Fitting a Minibinder to a Polar Site on a BON Domain

A surface rich in charged and polar side chains is hard to bind, because water already satisfies most of its groups, and a partner must replace the hydrogen bonds it displaces. This site on a bacterial BON domain-containing protein poses that problem: arginines, amides and loop backbone surround only a little nonpolar surface. All structures and binding outcomes described here come from computation, not experiment.

The target sequence is: MADPADVEATKYLRREFNRRQIDVTQADLRVMHHVAYIRGSLKAYKGGPPDLRKECENIAGYLKQTGRVKDVVIDCSFRA

The starting design, a helical minibinder of 77 residues, is: SREEVEEYARRLARQGDPDAFRNFLNQVEDEAEKPGFSRRSLRVLRRIARALYRDYRDDPEFMRARRRARRLIRRLS

Predicted structure:
Amino acid sequence: MADPADVEATKYLRREFNRRQIDVTQADLRVMHHVAYIRGSLKAYKGGPPDLRKECENIAGYLKQTGRVKDVVIDCSFRA
Amino acid sequence: SREEVEEYARRLARQGDPDAFRNFLNQVEDEAEKPGFSRRSLRVLRRIARALYRDYRDDPEFMRARRRARRLIRRLS
Repeated sequence: MADPADVEATKYLRREFNRRQIDVTQADLRVMHHVAYIRGSLKAYKGGPPDLRKECENIAGYLKQTGRVKDVVIDCSFRA
Repeated sequence: SREEVEEYARRLARQGDPDAFRNFLNQVEDEAEKPGFSRRSLRVLRRIARALYRDYRDDPEFMRARRRARRLIRRLS
């Protein structure tokens, strides 16, 4: 059974990437037990971050700093 | 492939986030201005327009995105 807090955090996680013009359509972004998992493939849209790996790390730091998640696991590929 | 296009469009639409559609539409417009524009994006765009009508026709923000998508399809076809 999916924890409602994890479901909400998962939506928040995806929206943070979309806000920064990152295509998450081929990625697997989810929060489970307060840990965010970033898997699959990420690609920046036009006008998106010039360094996608760096931006992904910035988002992870932001989510931890704001208390939205306890930790973040980054295990994804970054496409040009 | 047709199945890859359908999967991409479905996954994009299931996010339920207007920013995702806006970002994709902006990308297609940019690609269309460049030499060597791929028609794969046009196929995805057609599927997205259908998905927006099917799943979000009662939401004005998503319907604006659909109208923009349809105008772009006409221009690029």

Each step mutates the best design so far, which at the outset is the starting design.

The first step makes the change p.Asn23Phe/p.Gln27Tyr/p.Asp30Ser, and the predicted outcome for binding is a decline. On the binder's second helix, Asn23 originally hydrogen-bonds to the backbone of target Asn18 and rests against target Gln21 and Tyr45. Binder Gln27 also meets that tyrosine, and binder Asp30 forms a salt bridge with target Lys46. The variant has no reliable docked position, perhaps because two rings and a short serine cannot replace these polar contacts.

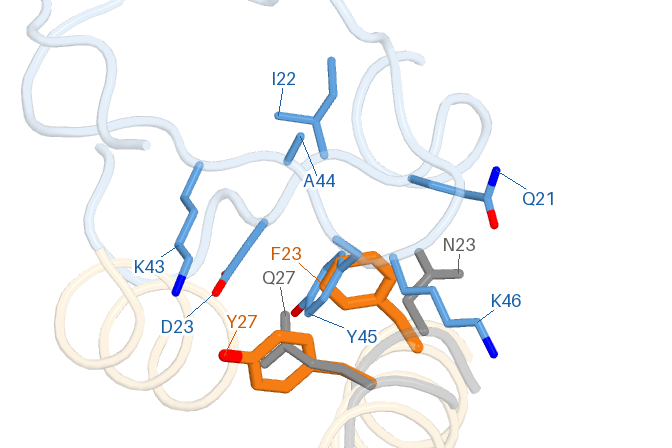
Mutations p.Asn23Phe/p.Gln27Tyr are laid onto the earlier pose near target Gln21, Tyr45 and Lys46, with old side chains gray, new ones orange and target residues blue. Throughout, dashed lines are the polar contacts of just the one model drawn; the text goes by what most predictions agree on, which may be fewer bonds.

The p.Tyr8Arg/p.Asn23Ser/p.Phe24Gly variant is predicted to bind the target worse. Tyr8, on the binder's first helix, starts out hydrogen-bonded to target Asp23 and lying against target Thr25, while binder Phe24 grazes target Tyr45. No convincing complex emerges afterward. Glycine may loosen the second helix, but its effect cannot be separated from the loss of Tyr8 and Asn23.

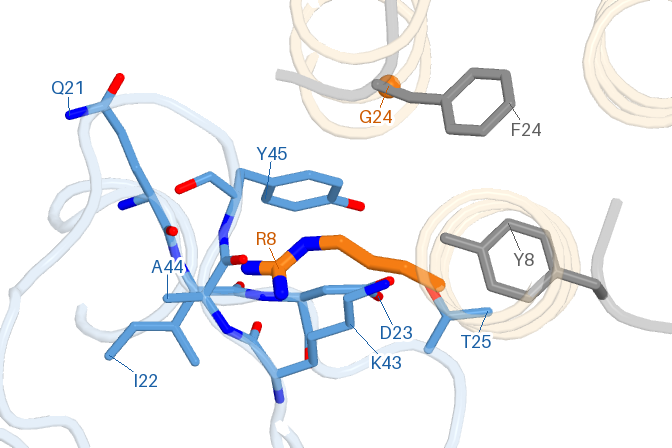
Mutations p.Tyr8Arg/p.Phe24Gly are overlaid on the earlier pose beside target Asp23, Thr25 and Tyr45.

With p.Asp17Glu, the binder is predicted to rank below the best design so far. Asp17, in the loop between the binder's first two helices, nestles against target Asn18 and hydrogen-bonds to it. Glutamate keeps the charge but adds a methylene group, and the docking becomes uncertain, which suggests that reach matters here.

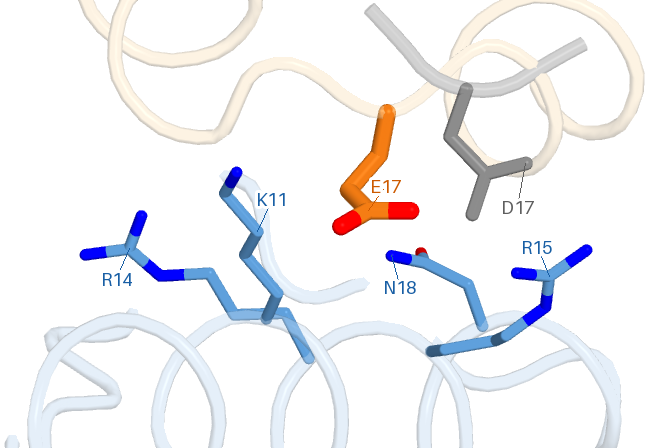
Mutation p.Asp17Glu is shown with target Arg14, Arg15 and Asn18.

Given p.Asn26Tyr, binding is expected to be diminished. Asn26, on the binder's second helix, has no lasting contact with the target, yet the tyrosine variant cannot be placed with confidence. The contacts do not explain this result.

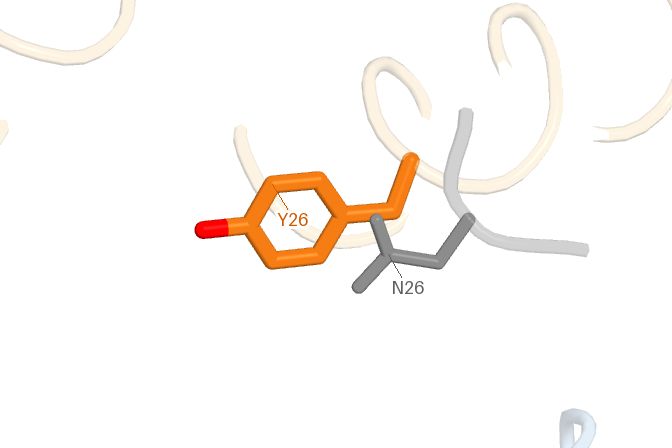
Mutation p.Asn26Tyr is shown with no target residue near enough to draw.

Placing p.Leu12Phe/p.Gln15Thr/p.Asp19Ser in the design likely makes a poorer binder, by prediction. Binder Gln15 initially hydrogen-bonds to target Asn18 and Thr25 from the first helix, whereas binder Leu12 and Asp19 only brush the surface. The variant finds no settled orientation. Threonine may be too short to make glutamine's bonds, although this step isolates none of the three mutations.

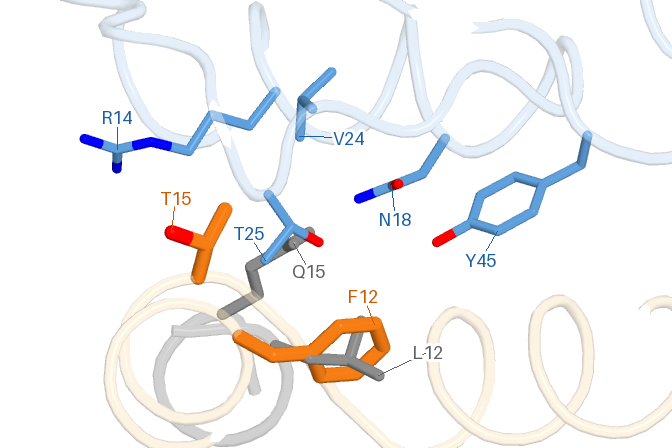
Mutations p.Leu12Phe/p.Gln15Thr are overlaid on the earlier pose near target Asn18, Thr25 and Tyr45.

The p.Asp30Glu substitution is about neutral with respect to predicted affinity. Binder Glu30 still lies against target Lys46 but lacks the salt bridge that aspartate makes. That bridge may be worth little, as is common for ion pairs exposed to water. The mutation is not kept.

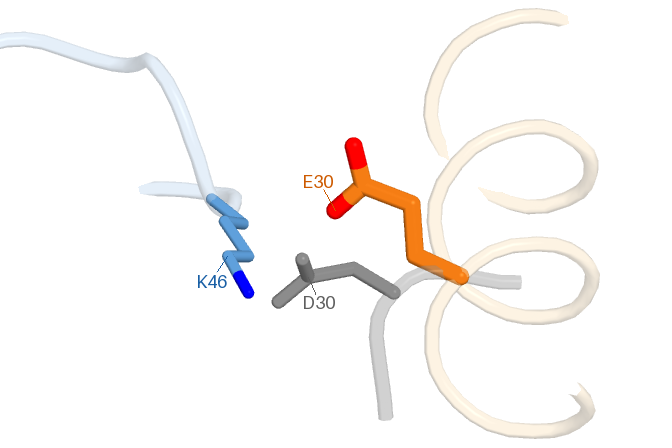
Mutation p.Asp30Glu is shown beside target Lys46.

The next change is p.Asn23Phe/p.Phe24Val/p.Asp30Glu, and the computed outcome is a decline in binding. No dependable complex is found. Since Glu30 is tolerated alone, suspicion falls on the other two mutations: a phenylalanine side chain cannot hydrogen-bond to the backbone of target Asn18, and valine is a poor helix former.

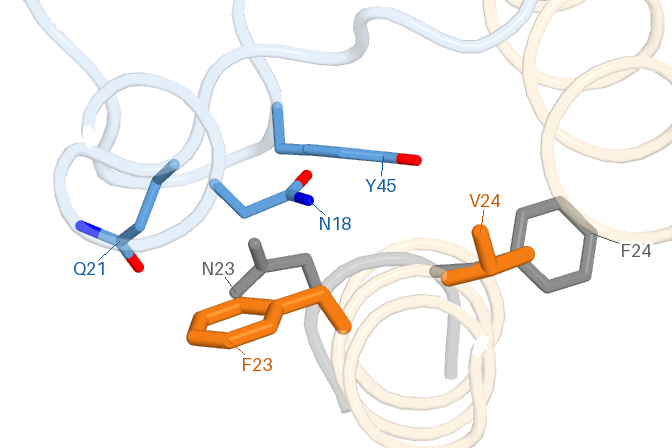
Mutations p.Asn23Phe/p.Phe24Val are overlaid on the earlier pose with target Asn18, Gln21 and Tyr45.

As for the p.Arg22Ile variant, it is modelled as binding worse. Arg22, on the binder's second helix, holds no steady partner on the target, so no lost contact accounts for the doubtful docking of the isoleucine variant.

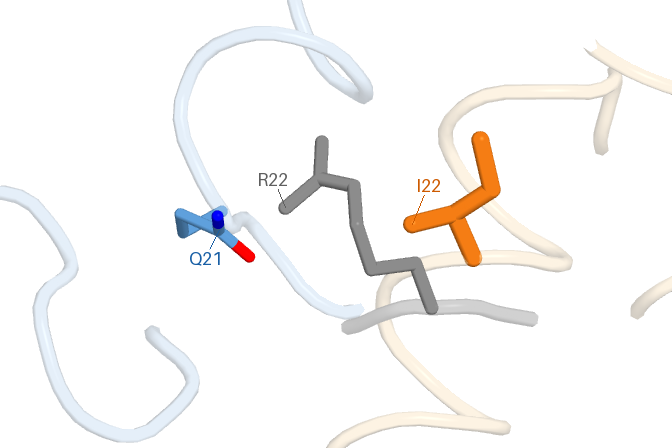
Mutation p.Arg22Ile is shown near target Gln21.

With p.Arg11Tyr/p.Leu12Ile/p.Arg22Ala, predicted binding ranks below that of the best design so far. Arg11 reaches from the binder's first helix across target Thr25 and hydrogen-bonds to the backbone of that residue and of target Ala27. Tyrosine is unlikely to reproduce this arrangement, though either accompanying mutation could also explain why the variant has no clear binding mode.

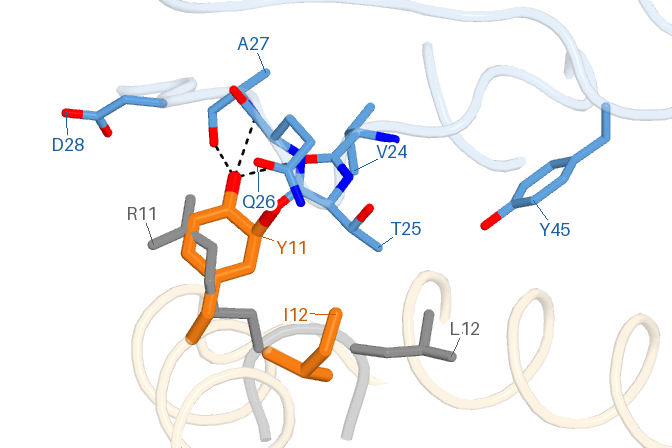
Mutations p.Arg11Tyr/p.Leu12Ile are shown with target Thr25, Ala27 and Tyr45.

Given p.Arg22Glu, the expectation is diminished binding. Again there is no regular contact to lose, and again the placement becomes unreliable. Both a nonpolar and an acidic replacement fare worse, so binder Arg22 may contribute indirectly, perhaps by stabilizing its helix.

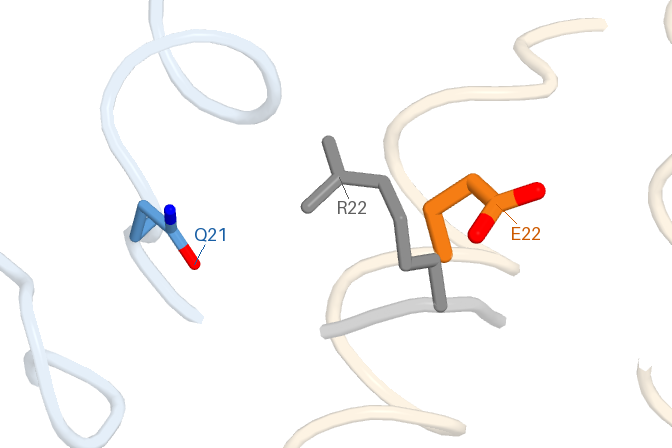
Mutation p.Arg22Glu is shown near target Gln21.

A design carrying p.Asn23Asp/p.Gln27Asn/p.Asp30Arg is predicted to be a poorer binder than the best design so far. Its position on the target is unresolved, leaving only chemical inference. Aspartate lacks the amide that can donate a hydrogen bond to the target backbone, asparagine may fall short of target Tyr45, and arginine would bring positive charge toward target Lys46.

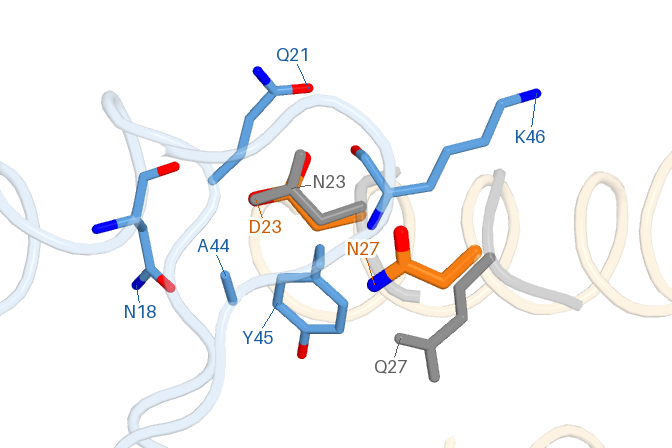
Mutations p.Asn23Asp/p.Gln27Asn are overlaid on the earlier pose near target Asn18, Gln21 and Tyr45.

The p.Arg2Pro/p.Val44Ile/p.Arg46Glu substitutions enhance predicted affinity. Binder position 2 lies in the first helix and positions 44 and 46 in the third, and none engages the target steadily before or after. Elsewhere, binder Asp19 now settles against target Asn18, and binder Gln27 gains a hydrogen bond to the backbone of target Lys46. Less positive charge may suit this arginine-rich site, or the helices may shift subtly, but no single mutation can be credited. All three are carried forward.

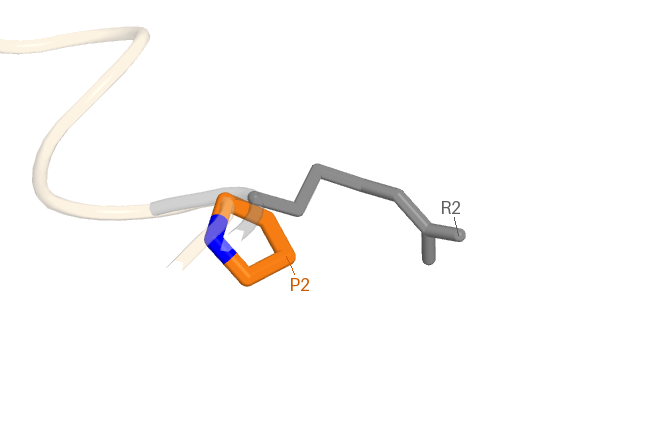
Mutation p.Arg2Pro is shown with no target residue within drawing range.

The change p.Leu12Phe is made to this new design, and the predicted outcome is a large improvement. Binder Leu12 by now rests on target Thr25, while the phenylalanine only skims target Thr25 and Tyr45. The gains appear at binder Gln15, which leans on target Arg14, hydrogen-bonds to the backbone of target Val24, and uses its own backbone to bond with target Asn18. Its former bond to Asn18 disappears, as do those from binder Tyr8 to target Asp23 and from binder Arg11 to the backbone of target Ala27.

The larger ring may therefore act by reseating the first helix. Its earlier poor showing could reflect the accompanying Thr15 and Ser19, or the different background. Phe12 is kept.

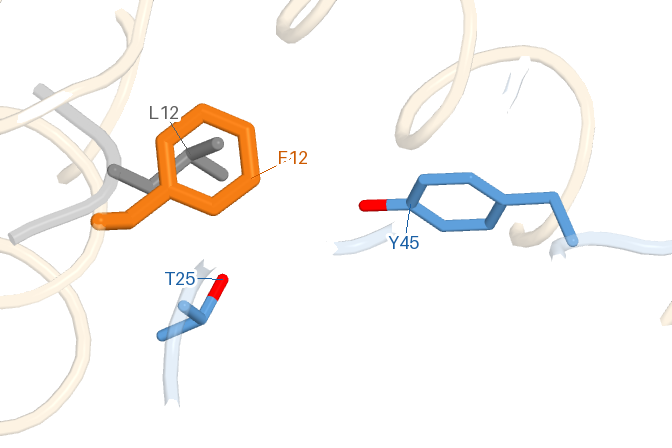
Mutation p.Leu12Phe is shown with target Thr25 and Tyr45.

The p.Val5Ile variant is computed to bind the target better. Neither side chain at this position in the binder's first helix makes a persistent target contact, so the interface offers no explanation. The extra carbon may improve packing within the binder. Ile5 is carried forward.

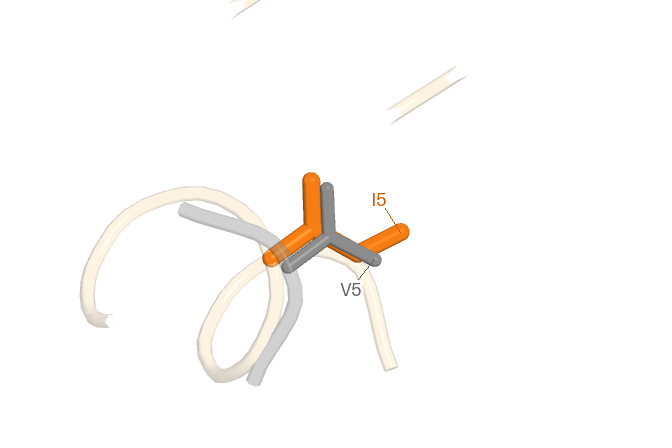
Mutation p.Val5Ile is shown with no target residue close enough to include.

With p.Gly16Ser, the binder is predicted to rank far below the best design so far. Glycine and serine both make only glancing contact with target Asn18, which leaves the drop unexplained. Glycine readily adopts backbone angles that strain other residues, and the binder's loop may need that freedom to position Gln15 and Asp17.

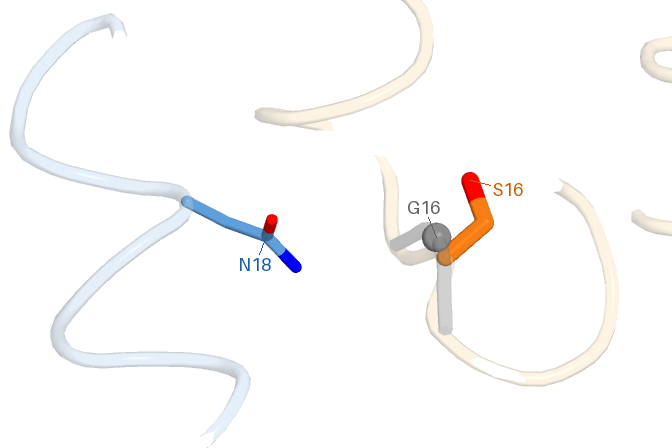
Mutation p.Gly16Ser is shown beside target Asn18.

Given p.Tyr8Ala/p.Asn23Arg/p.Phe24Pro, binding is expected to be greatly diminished. The mutations remove the ring that lies on target Thr25 and the amide bonded to the backbone of target Asn18, and they put a helix-breaking proline in the binder's second helix. Any of these could explain why no trustworthy complex results.

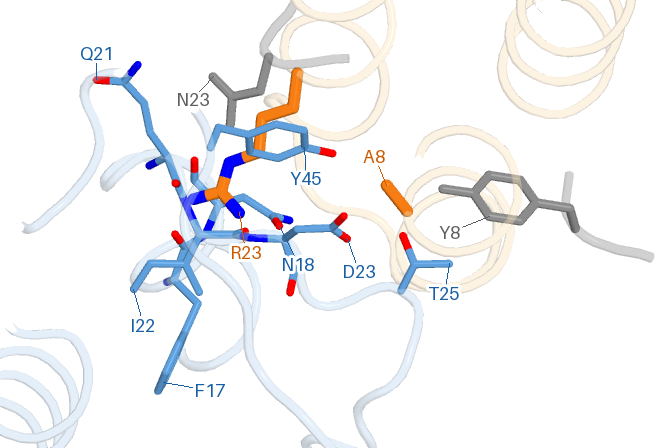
Mutations p.Tyr8Ala/p.Asn23Arg are overlaid on the earlier pose near target Asn18, Gln21, Thr25 and Tyr45.

The best design overall carries p.Arg2Pro/p.Val5Ile/p.Leu12Phe/p.Val44Ile/p.Arg46Glu. It is predicted to bind far better than the start, and its interface is modelled with confidence.

Its sequence is: SPEEIEEYARRFARQGDPDAFRNFLNQVEDEAEKPGFSRRSLRILERIARALYRDYRDDPEFMRARRRARRLIRRLS

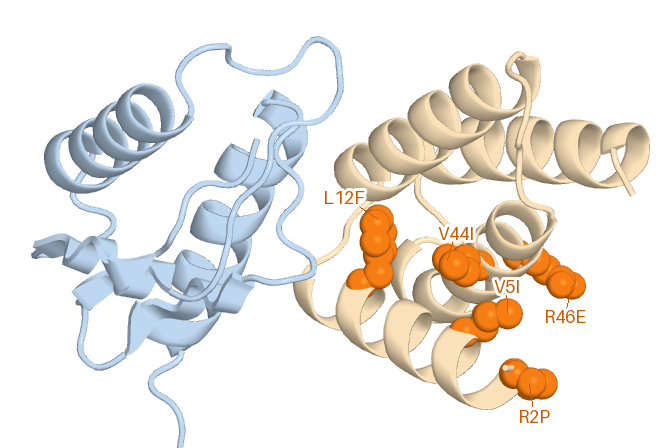
The final complex shows the target in pale blue and the binder in pale orange, with side chains that differ from the start as orange spheres.

The predictions favor a binder that surrounds target Asn18 with closely fitted, mostly polar groups. Binder Asp17, Asn23 and the backbone of Gln15 supply hydrogen bonds, while Asp19 and Ala20 add packing. In the final model, Gln15 also bonds to the backbone of target Val24, Ala27 and Leu29, a role suited to a long amide. Beside this network, binder Tyr8, Arg11 and Phe12 cover target Thr25 with large side chains, and binder Asn23 and Gln27 lie against target Tyr45.

Single mutations give the firmest guidance, favoring binder isoleucine at 5, an aromatic phenylalanine at 12, glycine at 16, the shorter acid at 17, arginine at 22 and asparagine over tyrosine at 26, with either acid acceptable at 30. Combined mutations suggest, less surely, that one should avoid replacing binder Asn23 or putting poor helix formers at 24. Added positive charge also deserves caution, since binder Arg14, though paired with target Asp28, already sits near target Arg14 and Arg30, and binder Lys34 lies near target Lys46. Above all, the predictions favor preserving the polar residues around the binder's first loop and seeking gains in the helices that support them.